Interviewer: How does a binder cover a greasy helical surface ringed by arginines, histidines and acids, while satisfying those polar groups? That is the problem for this 64-residue minibinder against a phosphoribosyltransferase domain-containing protein from Spirochaetota.

The target is: MRCRSVEYCFDSAFPLFRYAGDVRTAVLAYKSGGRRSLAHFFAEVIAQMLQERFPGRIVVTVPPRPGKLRRKGWDQMEDIARLLERHHGIVVRRILTRADGLQQKALDLQGRAANMRGKIGIAKIFMRQPCAVPSDPVLLDDVLTTGATLSECARALKAAGSVRVDAVAIAAD

The starting binder is: MTKEEKKKKIKEMLKAALKKPEKTIIALLIDILFQFDDNGFDEEDFDEFLGLIRKFAKKLIKYR

The predicted pose of the binder on its target:
């Protein structure tokens, strides 16, 4: 149910599974346990959803959280993205980045760096390429919680020209 | 056991697990994929199992 005071910038979000039971075990084994073969299973269920509900759409990956403790999270989504490309011919664009990878020219010397922490935007090399941003991308993330990250991603994409943003996640709740 | 014998065993486990009720197949798949990892199979080895993994995905999406 949509919260009375909360508005998301994405148009829809579709988790594949509830984040509970065996699904939670699988997600944790993948994210924390290094069980890389699970990427094959996740890629196949994601591909099935994309083909059923979003045929022909370009996928955009949600960038990993910044910091050295989160490097594994970045590889996790990239592994799935590579399998989507290799086995299903799905177009995946890696055009979003977090503030630590955003252009730094907008930051002043002292205060505004904190305002950019965790902020999501189009990576600098794509900002002057109008065809780099799809008109109707599908965001891909692993676990949907509050929707705040997906909403930030959708805001950045719409500010850069996307008309509609939908999202798929492996699990929610 | 040889590498090919291990692959054959894992394929038979996947085929048997596909016949199980959908509420149990994620747990079974996890156990089987852990055996993939424990046997050190690489990405080319996974290509031989893709068709079976795809059948799991179709079943789970259909019955979720």
């Amino acid at each position: 149910m949509r919260c009375r005071s909360v508005e998301y910038c994405f148009d829809s979000a579709f988790p594949l599974f509830r984040y509970a039971g065996d699904v939670r075990t699988a997600v944790l084994a993948y994210k924390s346990g290094g069980r890389r073969s699970l990427a094959h299973f996740f890629a196949e269920v994601i591909a099935q959803m994309l083909q059923e509900r979003f045929p022909g759409r370009i996928v955009v990956t949600v960038p990993p959280r910044p910091g050295k403790l989160r490097r594994k999270g970045w590889d996790q989504m990239e592994d799935i993205a590579r399998l989507l490309e290799r086995h299903h011919g799905i177009v995946v664009r890696r055009i979003l980045t977090r503030a630590d990878g955003l252009q730094q020219k907008a930051l002043d010397l002292q205060g505004r760096a904190a305002n950019m922490r965790g902020k999501i935007g189009i990576a600098k090399i794509f900002m002057r390429q109008p065809c780099a941003v799809p008109s109707d991308p599908v965001l891909l993330d692993d676990v949907l919680t509050t929707g705040a990250t997906l909403s930030e991603c959708a805001r950045a994409l719409k500010a850069a020209g996307s008309v509609r943003v939908d999202a798929v996640a492996i699990a929610a709740d | 056991m040889t590498k090919e014998e291990k692959k054959k065993k894992i394929k038979e486990m996947l085929k048997a697990a596909l016949k199980k009720p959908e509420k149990t197949i994620i747990a079974l798949l996890i156990d089987i994929l852990f055996q993939f990892d424990d046997n050190g199979f690489d990405e080319e080895d996974f290509d031989e199992f893709l068709g079976l993994i795809r059948k799991f995905a179709k079943k789970l999406i259909k019955y979720r």

Designer: Its second and third helices lay hydrophobic side chains around the target's Phe41, with polar residues alongside. All structures and binding effects here are computed, and would take experiments to confirm.

Interviewer: The binder's Glu43 forms salt bridges with target Arg82 and Arg86. Does E43N weaken binding?

Designer: No, predicted binding is stronger, and this candidate becomes the template, the design we build on. Asn43 rests against target His40 and hydrogen-bonds to it, which may be worth more than exposed salt bridges.

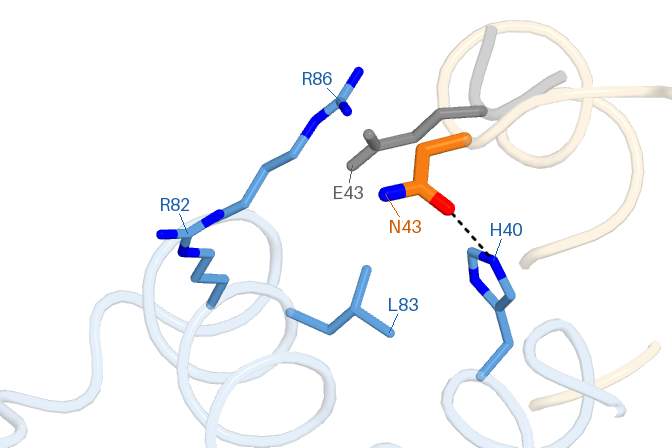
E43N, with the old side chain gray, the new one orange, and target His40, Arg82 and Arg86 blue. The close-ups each come from a single predicted structure, whose polar contacts are dashed; a bond that most other predictions lack is treated as absent in the text.

Interviewer: In helix 2, binder Asp37 touches target Arg35 and hydrogen-bonds to target Ser37, both backbone and side chain. Does D37L improve affinity?

Designer: No, predicted affinity drops sharply. Leucine touches target Arg35 and Leu38, but the hydrogen bonds vanish and the binder shifts. Hydrophobic contact apparently cannot replace this polar anchor.

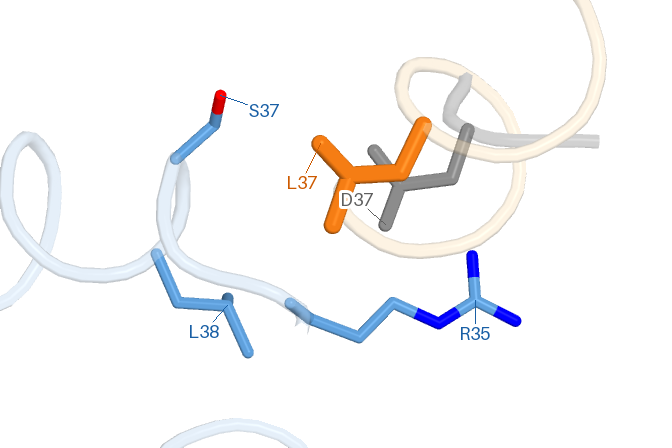
D37L near target Arg35, Ser37 and Leu38, with the old binder laid onto the new pose.

Interviewer: Suppose that aspartate takes D37E, while I61V shortens a binder residue touching target Val45 and Gln48. An upgrade?

Designer: No, a predicted downgrade. Val61 keeps both partners. Glu37 keeps the hydrogen bonds, adds one to target Arg36's backbone and forms a salt bridge with target Arg35, but binder Ile30, Leu33 and Phe34 each lose a contact. The longer acid may displace helix 2, though neither mutation is isolated.

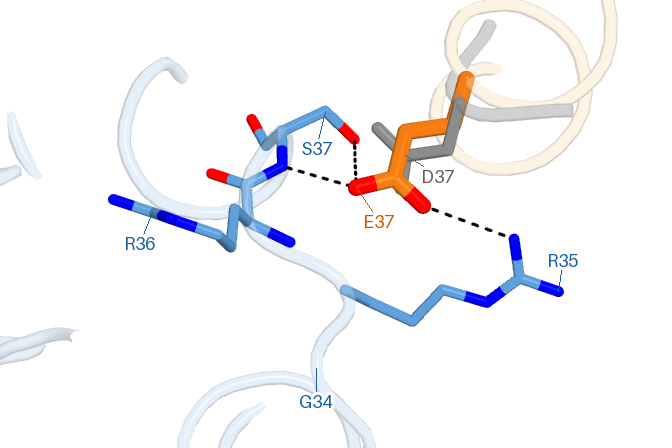
D37E beside target Arg35, Arg36 and Ser37.

Interviewer: A colleague thinks D37N, at the same contact with target Ser37, binds more poorly than the template. Is that so?

Designer: Yes, far more poorly in the prediction. Asparagine retains the hydrogen bonds, although binder Leu33 and Phe34 each lose a contact. The missing charge probably matters beside an arginine and a backbone amide.

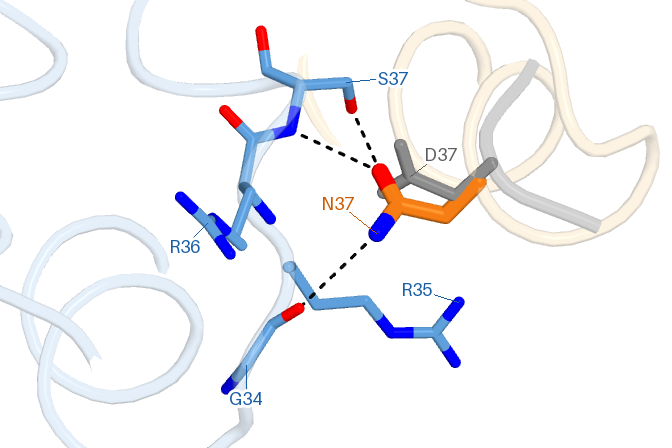
D37N with target Arg35, Arg36 and Ser37.

Interviewer: Binder Ile26 touches target Asp22, and binder Leu29 touches target Phe41. Does I26V with L29F raise affinity?

Designer: No, computed affinity falls steeply. The binder has no reliable placement, so contacts cannot explain the loss or identify the mutation responsible.

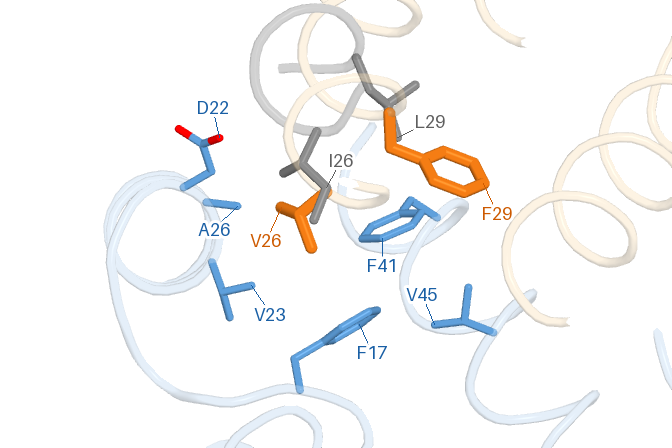
I26V and L29F among target Phe17, Asp22, Phe41 and Val45.

Interviewer: Binder Phe34 lies against target Ala29 and Arg35, with a backbone hydrogen bond to the latter. Would F34L be an upgrade?

Designer: No, a large predicted downgrade. Leucine holds on to Arg35 but loses Ala29, and neighbouring contacts with target Thr25 and Ser37 disappear. It probably lacks the ring's reach and flat face.

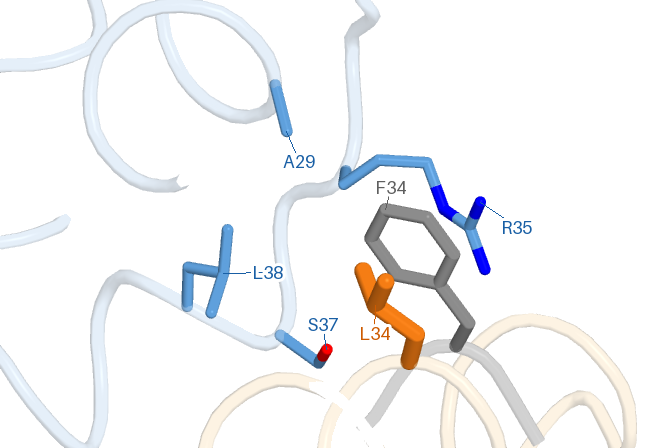
F34L near target Ala29, Arg35, Ser37 and Leu38.

Interviewer: Is it true that F34Y, adding a hydroxyl to that ring, weakens binding?

Designer: No, predicted binding is comparable. Tyrosine preserves the contacts with target Ala29 and Arg35, suggesting that the ring is what counts. The template keeps phenylalanine.

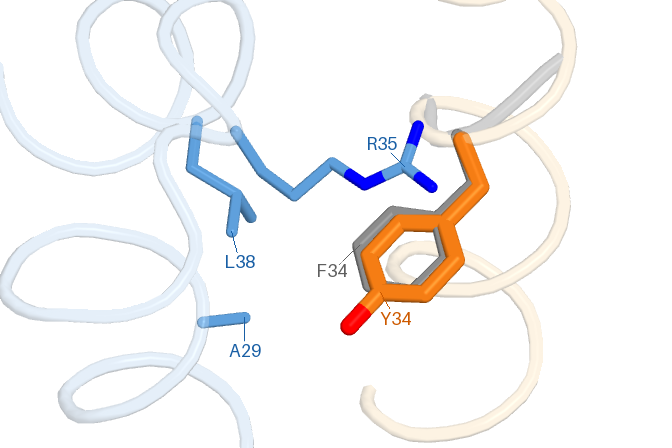
F34Y beside target Ala29, Arg35 and Leu38.

Interviewer: Does affinity improve if F34M replaces that ring and A27Y enlarges a binder residue that only grazes target Asp22?

Designer: No, modelled affinity drops. Tyr27 still hardly reaches Asp22. Met34 touches target Arg35 but loses Ala29 and the backbone hydrogen bond. That fits an aromatic preference, although A27Y may contribute.

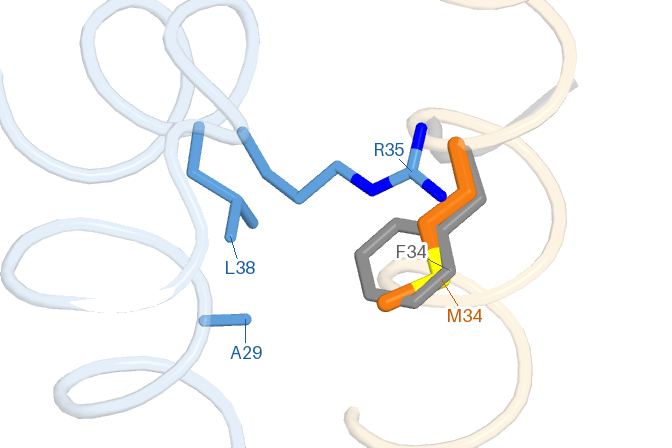
F34M with target Ala29, Arg35 and Leu38.

Interviewer: Binder Lys23 brushes target Asp22, while binder Ile30 sits on target Thr25 and Ala26. Suppose we swap in K23R and I30N. A step up?

Designer: No, a long step down in predicted binding, with no dependable bound arrangement. Burying a polar amide at position 30 is a plausible cause, but the pair leaves that unproven.

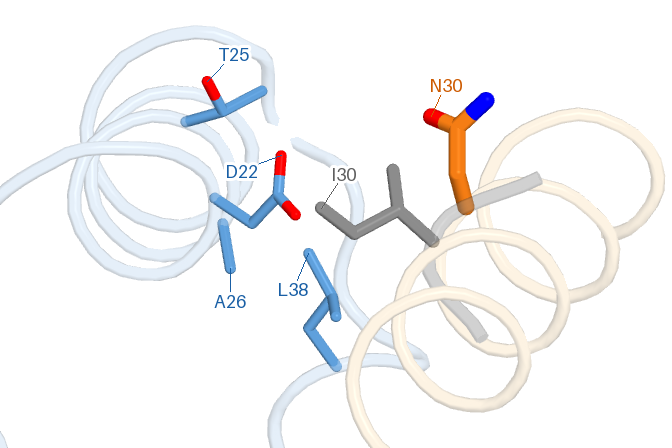
I30N laid onto the earlier design's pose, near target Asp22, Thr25 and Ala26.

Interviewer: Does I30V, trimming that same isoleucine, bind more poorly than the template?

Designer: No, it is expected to bind similarly. Valine loses target Thr25 but keeps Ala26, so a smaller hydrophobic group seems sufficient. Ile30 stays.

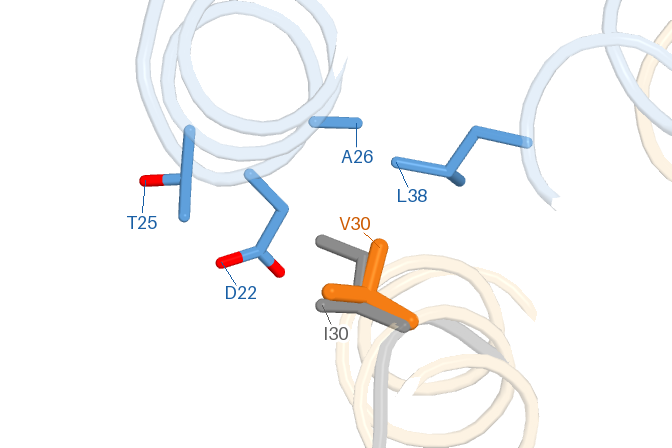
I30V beside target Asp22, Thr25 and Ala26.

Interviewer: The binder's Glu44 has no steady partner, and its Ile61 touches target Val45 and Gln48. Does E44D with I61V improve affinity?

Designer: No, predicted affinity is steady, so the template stands. Asp44 forms a salt bridge with target Arg86 and Val61 keeps its partners, while binder Arg54 loses its hydrogen bond to target His87's backbone. These effects may be small or may cancel.

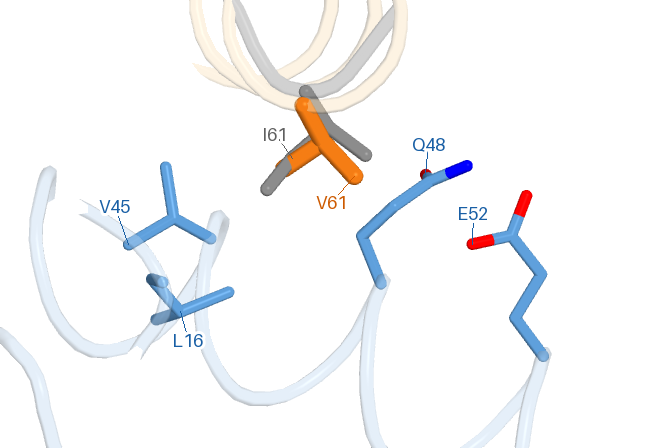
I61V near target Leu16, Val45 and Gln48.

Interviewer: In helix 3, binder Phe46 leans on target His40. Would F46I be an upgrade?

Designer: No, more of a wash in the prediction, and Phe46 stays. Isoleucine still touches His40, with contacts gained and lost elsewhere. A ring seems dispensable here in this template.

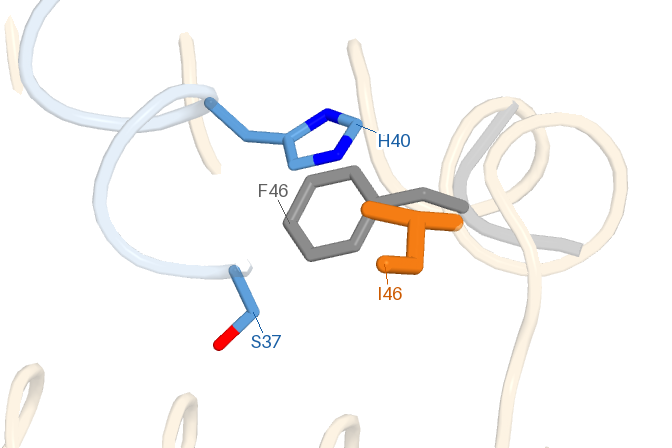
F46I beside target Ser37 and His40.

Interviewer: Take D37N, at the contact with target Arg35 and Ser37, plus I53M, where the binder touches target Phe41 and Glu44. Is that candidate weaker?

Designer: Yes, predicted binding is much weaker. Both new residues keep their partners, but helix 2 loses other contacts with Arg35 and Ser37. D37N alone causes a large loss, so methionine need not be to blame.

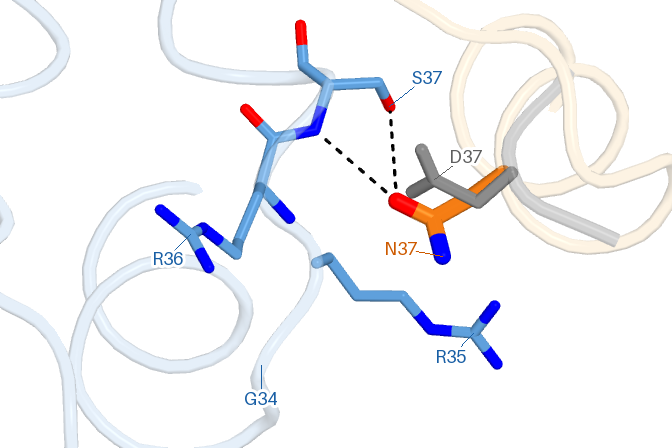
D37N near target Gly34, Arg35, Arg36 and Ser37.

Interviewer: I26M changes the binder residue against target Asp22, and E44D shortens the binder's unpartnered glutamate. Does affinity improve?

Designer: Yes, predicted affinity improves, and both join E43N in the template. Met26 reaches target Phe41 as well as Asp22, Asp44 pairs with target Arg86, and binder Ile30 gains contact with Asp22. Methionine's flexible reach plausibly helps, but neither mutation appears alone, so the credit belongs to the pair.

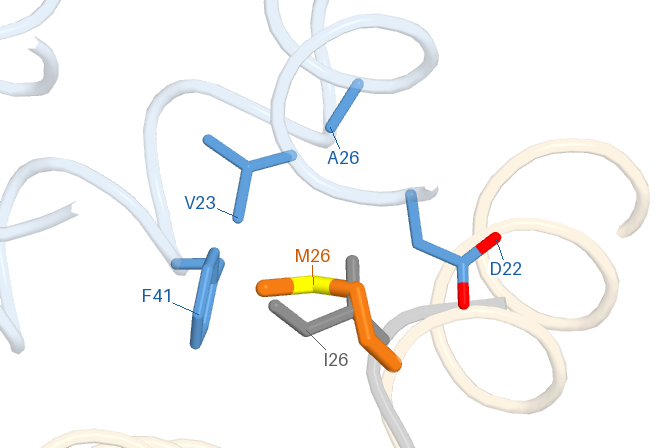
I26M among target Asp22, Val23, Ala26 and Phe41.

Interviewer: Suppose this template takes F46L, replacing the ring against target His40. An upgrade?

Designer: No, a large predicted downgrade. Leucine touches target Ser37 and His40, while contacts rearrange elsewhere: binder Ile53 trades target Glu44 for His40, and binder Arg54 loses its bond to target His87. The contacts don't clearly explain why leucine fares so much worse than isoleucine does in the earlier template.

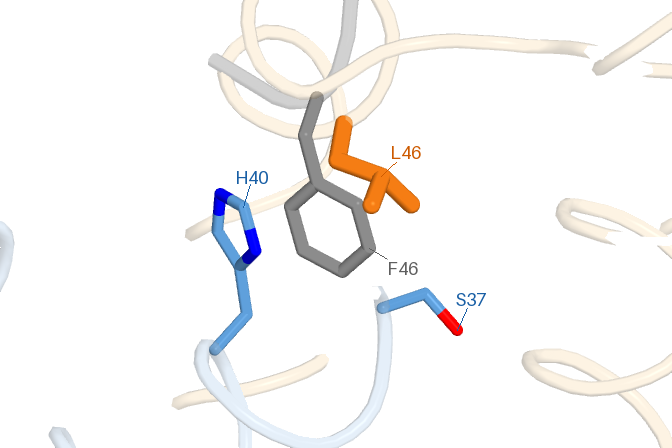
F46L with target Ser37 and His40.

Interviewer: My colleague expects poorer binding from F46I at that His40 contact together with K58Y, where the binder's lysine skims target Gln48. Do you agree?

Designer: Yes, modelled binding is far poorer. Ile46 touches target Ser37 and His40, and Tyr58 touches target Gln48, Met49 and Glu52, hydrogen-bonding to the last. However, binder Ile53 loses target Phe41 and Glu44. Tyrosine may pull helix 3 out of position, though F46I could also behave differently in this template.

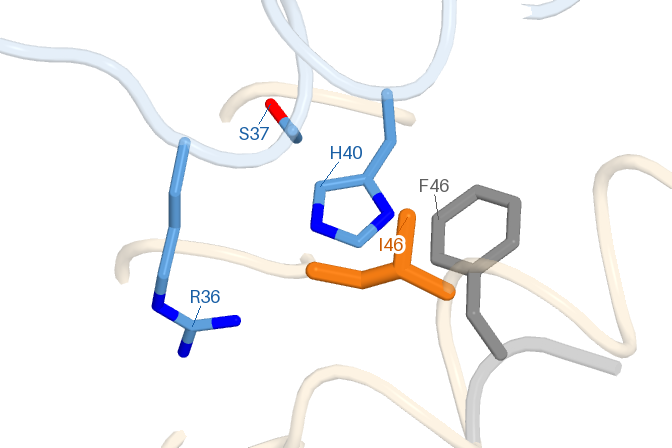
F46I near target Arg36, Ser37 and His40, with the old binder laid onto the new pose.

Interviewer: Which candidate is best overall?

Designer: The one carrying I26M, E43N and E44D. It is predicted to bind far better than the start, with a confidently modelled interface.

Its sequence is: MTKEEKKKKIKEMLKAALKKPEKTIMALLIDILFQFDDNGFDNDDFDEFLGLIRKFAKKLIKYR

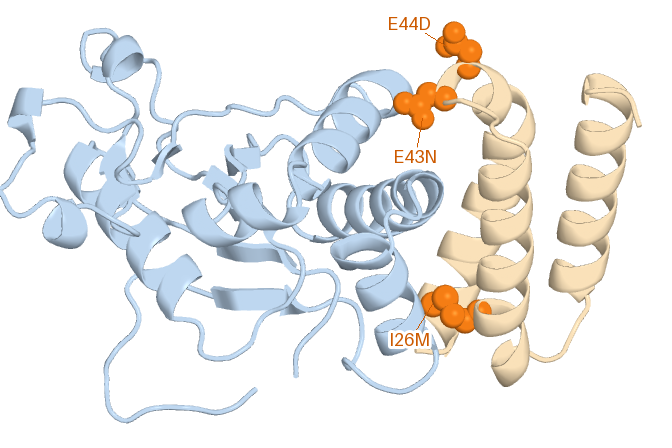
The final complex, with the target pale blue, the binder pale orange, and the I26M, E43N and E44D side chains as orange spheres.

Interviewer: What does this target want from a binder?

Designer: The predictions favor hydrophobic cover for target Phe41, supplied by binder Met26, Leu29, Ile53 and Leu60. Along helix 2, they favor isoleucine or valine at 30, an aromatic ring at 34 reaching target Ala29, and a short, charged aspartate at 37 gripping target Ser37. On helix 3, the favored design sets Asn43 and Phe46 against target His40, with Asp44 and Asp47 facing target Arg86.

They argue against neutralizing binder position 37, removing the ring at 34 or putting leucine at 46. Less certainly, since these come from paired mutations, they discourage a longer acid at 37, a polar residue at 30 and a bulky ring at 58.